# Reshaping a nanobody against a Pseudomonas DUF3077 protein

A tyrosine sits in the middle of this helical binding site, offering both an aromatic face and a hydroxyl, with leucines, valines and arginines nearby. The target is a DUF3077 domain-containing protein from an unclassified Pseudomonas, and the binder is a 125-residue nanobody.

Target sequence: MKKLVPDPPPTSIPQPEIPGFSLINPPSTEQCEALVHALTLTVQQTYSVLLDSDPGPQRDAMAINIRLLSRMVSALADHSDLPI

Starting nanobody: DVQLVESGGGLVQPGGSLRLSCAASGRRFIIFFTGWFRQAPGKAREFVVAISLDGITRDAVSLEGRFTISRDNAKNTVYLQINSLRPEDTAVYYCASLSFVGLDVSEFEDEVDYWGQGTLVTVSS

The two are predicted to dock like this:
Amino acid sequence: MKKLVPDPPPTSIPQPEIPGFSLINPPSTEQCEALVHALTLTVQQTYSVLLDSDPGPQRDAMAINIRLLSRMVSALADHSDLPI
Amino acid sequence: DVQLVESGGGLVQPGGSLRLSCAASGRRFIIFFTGWFRQAPGKAREFVVAISLDGITRDAVSLEGRFTISRDNAKNTVYLQINSLRPEDTAVYYCASLSFVGLDVSEFEDEVDYWGQGTLVTVSS
Repeated sequence: MKKLVPDPPPTSIPQPEIPGFSLINPPSTEQCEALVHALTLTVQQTYSVLLDSDPGPQRDAMAINIRLLSRMVSALADHSDLPI
Repeated sequence: DVQLVESGGGLVQPGGSLRLSCAASGRRFIIFFTGWFRQAPGKAREFVVAISLDGITRDAVSLEGRFTISRDNAKNTVYLQINSLRPEDTAVYYCASLSFVGLDVSEFEDEVDYWGQGTLVTVSS
């Protein structure tokens, strides 16, 4: 039976700042750095959970998200002057 | 546009050891998964081992722990230590960057974004 009230977010997982941006006002170098940091953390944490997960739609969704987020990080890093 | 440059290949005797390096360079990038594949003469390329950005490793079951992957993030370099070398380890070893290293090894090659040029390892008595 599902809960009628949403679960609180996990308290042990870092909550990075996720800046906003738009196609007309693309992110600055500083905003790209913050986004890269947030997305990198997300990929690492999601991968750790995925490896401990049973087969099913949740694991499949995590795999898709990792593929997408990894490509987004690559695009943001290429857009900014982040060091290699 | 990331370039991967392997080094460290060569001729070694059975029972010897070799360390391969994979240096990443190019435009600004982050590589989440780095792996090694190998292709023996006349055979299909096969997965050997991979490491995530934060150090989680995945390896092919048949390698019997002889292959150890590590990374130096400050140098954007991944290392493959191969111990107790056998003639069947003779192959061209390719470094690869991957979008994802999941649970089904048959899918890993399809996840490769960039390949290195390969470095030849020859094990002969």

All structures and binding effects here are predictions from computer-built interfaces, not measurements. Numbering runs sequentially along each chain rather than following an antibody scheme. Each round alters the reference, meaning the best nanobody so far, and its substitutions are carried forward only where stated.

## 1. Position 28

The first variant has R to K at position 28 in CDR1, and it is predicted to bind about as strongly as the reference. The arginine lies against target D81 and L82 and makes a backbone hydrogen bond with D78. Lysine keeps the first two neighbors and adds target P83, but loses the bond. One long, positive side chain seems as good as the other here.

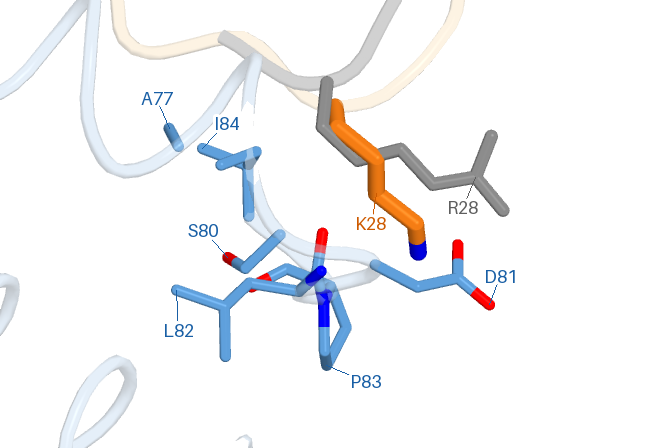
R to K at position 28 beside target D81, L82 and P83, with the old side chain gray, the new one orange and target residues blue. Each close-up shows one of several predicted models, with close polar atoms joined by dashes; the text counts only contacts that most of the models share.

## 2. Position 103

Here we examine L to K at position 103 in CDR3, which diminishes predicted binding. Leucine rests against target R59. Lysine instead touches target L51 and hydrogen-bonds to its backbone, but brings a positive charge close to R59. That repulsion probably outweighs the new bond. Binder R28 also loses contact with target D81.

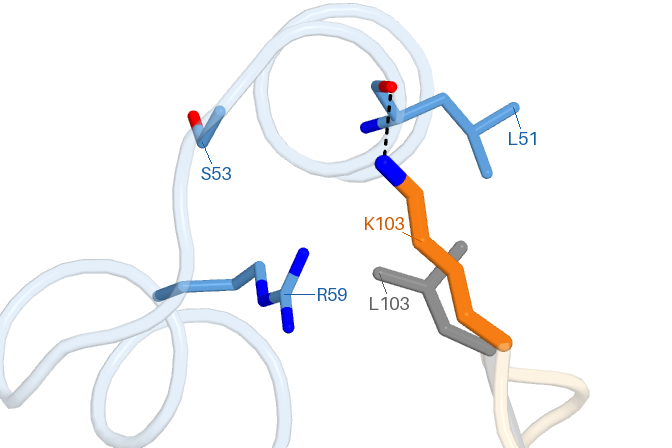
L to K at position 103, with target L51, S53 and R59.

## 3. Positions 27, 28 and 33

With R to K at position 27, R to H at 28 and F to Y at 33, predicted recognition is far poorer. In the reference, these CDR1 residues supply a salt bridge to target D78, contacts around D81 and a ring against Y47, respectively. The variant cannot be placed reliably on the target, and this round alone cannot single out a cause.

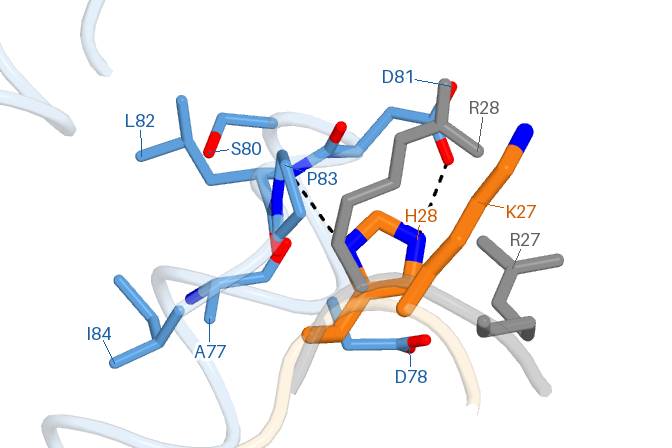
R to K at position 27 and R to H at 28, near target D78, D81 and L82.

## 4. Positions 52, 54 and 56

After S to L at position 52, D to S at 54 and I to M at 56, predicted affinity is reduced. In the reference's CDR2, S52 has no consistent partner, D54 meets target Q44, and I56 covers target Y47 and L51. Added bulk, lost charge or extra flexibility could each matter, but the variant's binding geometry is too uncertain to say.

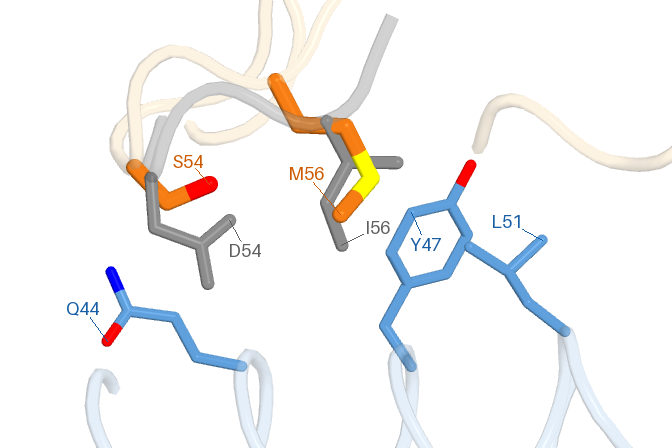
D to S at position 54 and I to M at 56, with target Q44, Y47 and L51.

## 5. Position 100

The variant with F to D at position 100 is predicted to bind far less strongly than the reference. This CDR3 phenylalanine nestles among target Y47, L50, A63, I66 and R67. No dependable complex emerges with aspartate. Even with R67 nearby, a short, charged side chain is presumably a poor filler for such a greasy pocket.

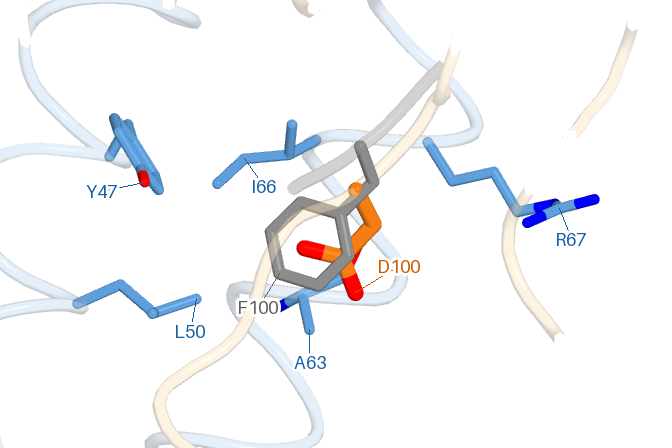
F to D at position 100, among target Y47, L50, A63, I66 and R67.

## 6. Positions 26, 29 and 53

Next come G to Y at position 26, F to N at 29 and L to M at 53, which leave predicted binding essentially unaffected. In CDR1, Y26 drops the glycine's faint contact with target I84, while N29 trades the phenylalanine's packing against I84 for a brush with S74 and A77. In CDR2, M53 sits more firmly against target T40 and Q44 than leucine does. These changes may be minor or may cancel out.

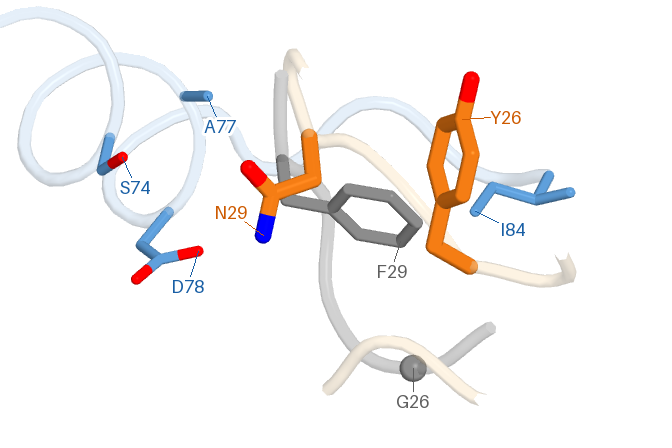
G to Y at position 26 and F to N at 29, near target S74, A77 and I84.

## 7. Position 33

With F to Y at position 33 alone, predicted recognition is far poorer. The phenylalanine leans on target Y47, whereas the tyrosine variant has no trustworthy placement. The only addition is a hydroxyl, so the likely problem is a snug, nonpolar spot with no room or partner for it. This substitution could by itself account for round 3.

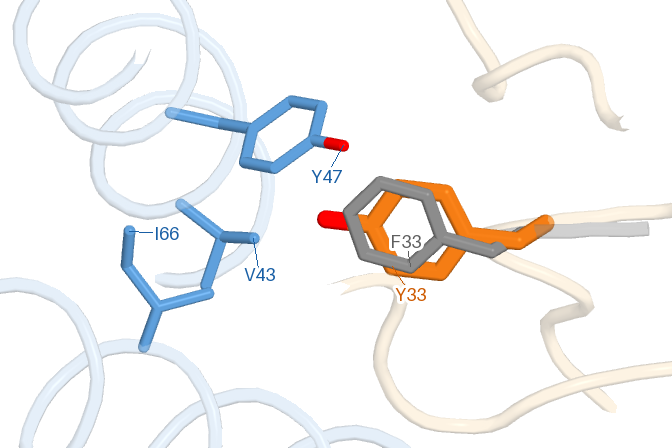
F to Y at position 33, with target V43, Y47 and I66.

## 8. Position 56

After I to W at position 56, predicted affinity is sharply reduced. Isoleucine fits against target Y47 and L51, and a large, rigid indole may simply crowd them. That is an inference, since the variant's position on the target is unresolved.

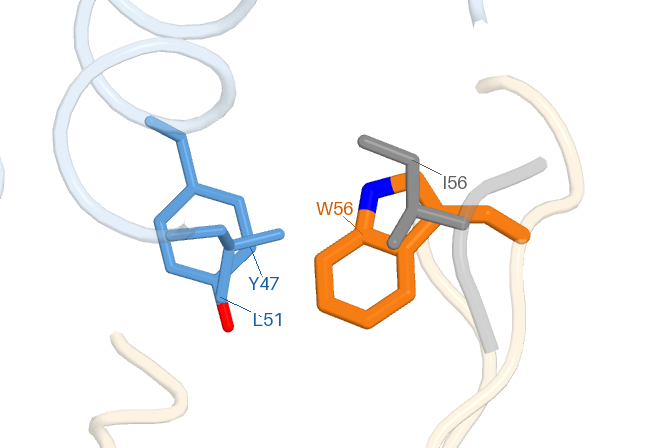
I to W at position 56, beside target Y47 and L51.

## 9. Positions 27, 28 and 32

This variant combines R to H at position 27, R to M at 28 and F to R at 32, and is expected to bind less strongly than the reference. It removes both arginines near target D78 and D81, and puts a charge where a ring covers target T40, V43, S70 and V73. Either change could hurt, and there is no reliable complex to help separate them.

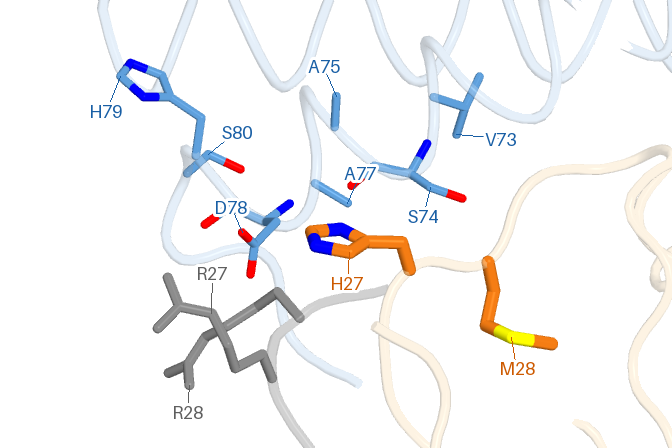
R to H at position 27 and R to M at 28, laid onto the earlier design's pose near target S74, A77 and D78.

## 10. Position 100

Here the substitution is F to L at position 100, and computed binding is diminished. The loss is smaller than with aspartate, though the binding geometry is again uncertain. Leucine stays hydrophobic but probably cannot span the target pocket from Y47 to R67 as a flat ring does. Size and shape seem to count alongside greasiness.

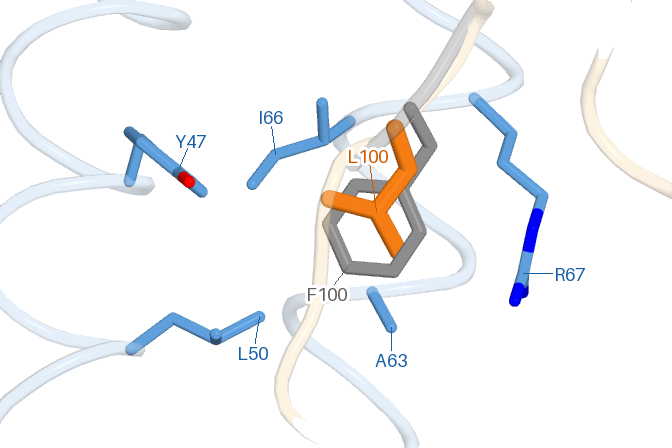
F to L at position 100, among target Y47, L50, A63, I66 and R67.

## 11. Positions 102, 103 and 113

With G to P at position 102, L to I at 103 and D to A at 113, predicted recognition is poorer. Of the original CDR3 residues, only L103 has a steady partner, target R59. Proline could restrict a bend that glycine allows, but the variant has no well-defined placement and none of these substitutions is isolated.

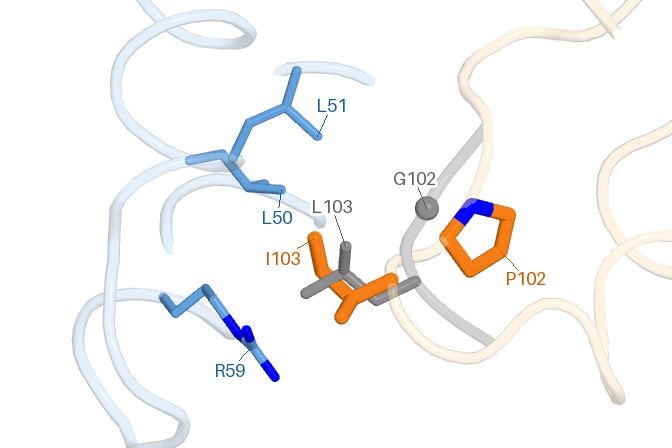
G to P at position 102 and L to I at 103, near target L50, L51 and R59.

## 12. Position 32

After F to Y at position 32, predicted affinity is reduced. Phenylalanine lies across target T40, V43, S70 and V73. Nearby serine and threonine might look like partners for a hydroxyl, yet no convincing complex forms. The patch seems to prefer a plain, nonpolar ring, which would also fit round 9.

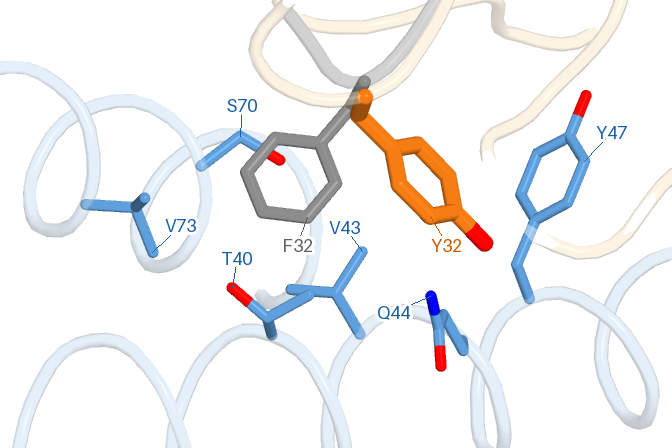
F to Y at position 32, with target T40, V43, S70 and V73.

## 13. Position 111

The variant with E to D at position 111 in CDR3 is predicted to bind more strongly than the reference. Both acids lie against target R67 and form a salt bridge with it, so the contacts do not explain the gain. A shorter side chain may lose less freedom on binding. D111 is carried forward in the new reference.

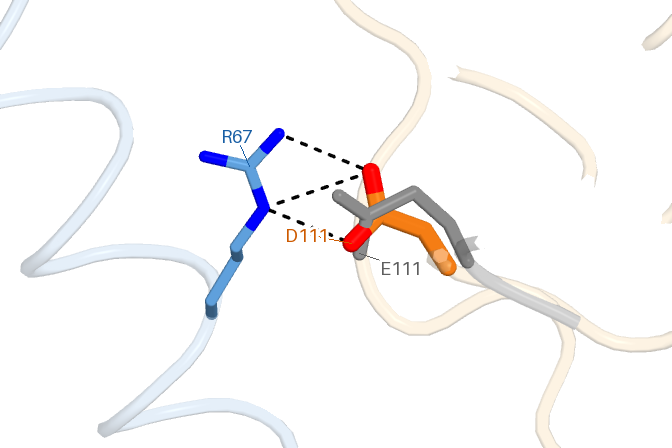
E to D at position 111, beside target R67.

## 14. Position 56

Here we test I to E at position 56, which diminishes predicted binding. Glutamate keeps the contact with target L51 but loses Y47. Binder F33 gains target I66 and binder S52 gains Y47, while two contacts present in the current reference disappear: binder R58's hydrogen bond to Y47 and binder L103's contact with target L50. Poorer coverage of Y47 from position 56 may be part of the cost.

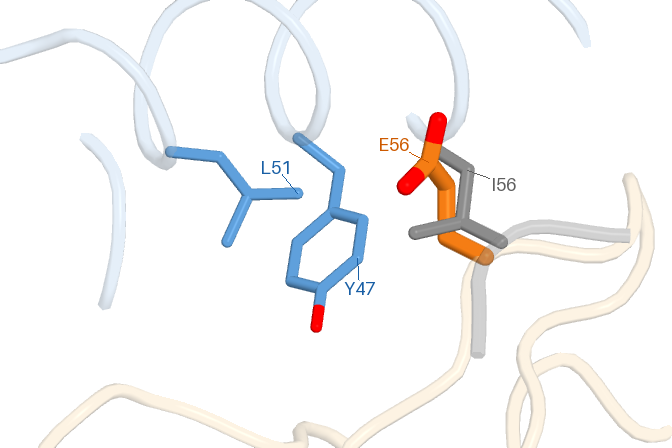
I to E at position 56, with target Y47 and L51.

## 15. Position 54

With D to W at position 54, predicted recognition stays about the same. Aspartate touches only target Q44, while tryptophan reaches V43 too and hydrogen-bonds to Q44. However, binder R58 loses its hydrogen bond to target Y47, which may offset the gain. The reference keeps D54.

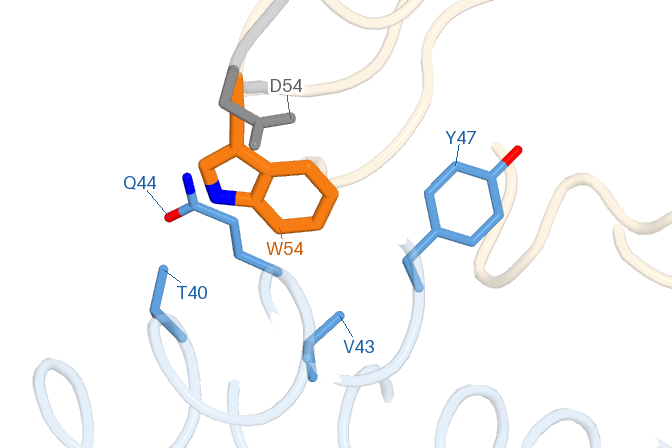
D to W at position 54, near target V43, Q44 and Y47.

## 16. Positions 29, 54 and 56

After F to S at position 29, D to W at 54 and I to E at 56, predicted affinity is improved. W54 now extends over target Y47 as well as V43 and Q44, still hydrogen-bonding to Q44. E56 retains both of isoleucine's partners, target Y47 and L51. Position 29 goes from grazing target A77 to grazing S74, A77 and I84. As in round 14, binder F33 gains I66, while the R58 bond and L103's contact with L50 are lost.

Neither W54 nor E56 helps alone, so they may fit better together, but S29 is not tested separately and could contribute. All three join the reference.

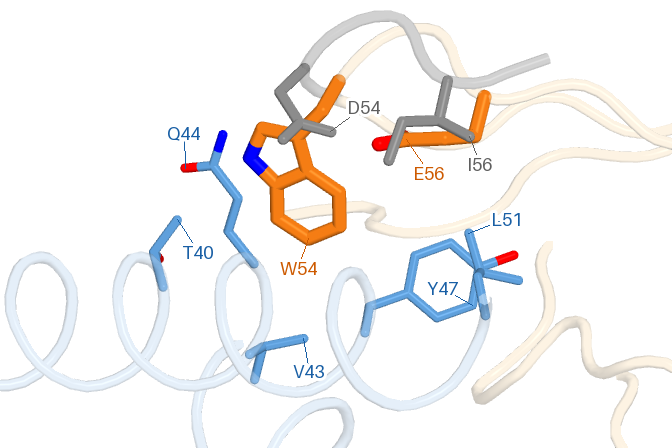
D to W at position 54 and I to E at 56, with target V43, Q44, Y47 and L51.

## 17. Position 33

The variant with F to S at position 33 is predicted to bind far less strongly than the reference. The ring now bridges target Y47 and I66, and serine probably leaves a gap, although the complex cannot be modelled with confidence. Together with the tyrosine result, this suggests a close fit for phenylalanine.

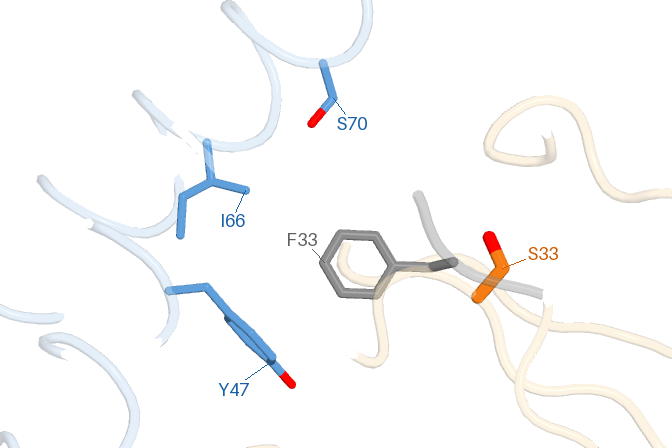
F to S at position 33, with target Y47, I66 and S70.

## 18. Positions 54, 99 and 101

This round combines W to G at position 54, S to R at 99 and V to P at 101, and predicted binding is greatly diminished. Glycine removes the indole from target V43, Q44 and Y47. In the reference's CDR3, the backbones of S99 and V101 hydrogen-bond to target S70 and Y47, respectively. Arginine adds positive charge near target R67 and R71, and proline has no backbone NH to donate. With no reliable placement, any of these could be responsible.

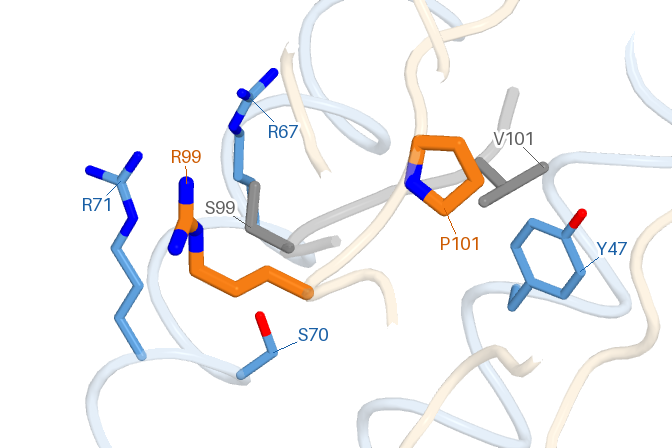
S to R at position 99 and V to P at 101, near target Y47, R67, S70 and R71.

## 19. Position 103

With L to F at position 103, predicted recognition is better. Leucine contacts only target R59, whereas phenylalanine also reaches L50 and L51. A neutral ring can lie beside the arginine without lysine's repulsion, and it apparently covers more hydrophobic surface. F103 is kept.

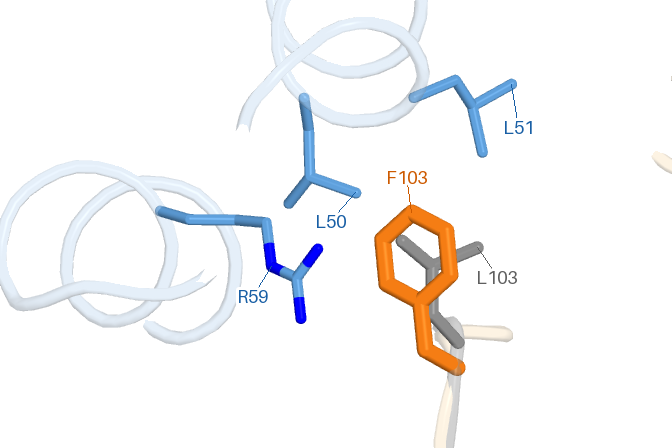
L to F at position 103, with target L50, L51 and R59.

## What this target wants from a binder

The best design overall carries S29, W54, E56, F103 and D111, and is predicted to bind far better than the starting nanobody.

Final nanobody: DVQLVESGGGLVQPGGSLRLSCAASGRRSIIFFTGWFRQAPGKAREFVVAISLWGETRDAVSLEGRFTISRDNAKNTVYLQINSLRPEDTAVYYCASLSFVGFDVSEFEDDVDYWGQGTLVTVSS

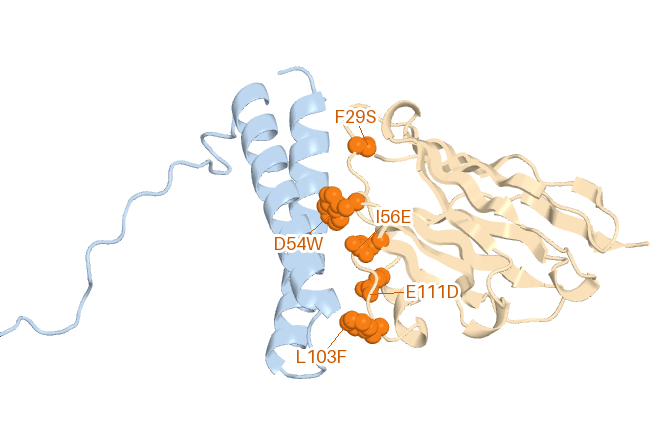
The final complex, with the target pale blue, the binder pale orange and side chains that differ from the start shown as orange spheres.

The predictions favor an aromatic core around target Y47. Binder F33 and F100 flank that tyrosine and reach I66, while F32 and I30 cover the patch around target V73. F103 extends the coverage to target L50, L51 and R59. Binder W54 and E56 also meet Y47, but they are favored only in the combination tested with S29. Backbone hydrogen bonds from binder S99 and V101 tie CDR3 to the site.

Around that core, the models favor acids facing the target's arginines. Binder E107 and D111 pair with R67, with aspartate preferred to glutamate at 111, and binder D113 pairs with R71 in the final complex. Binder R27 and R28 end up against target D81, and position 28 also tolerates lysine.

The predictions argue against tyrosine at binder positions 32 or 33, serine at 33, leucine or aspartate at 100, tryptophan at 56, and a positive charge at 103 beside target R59.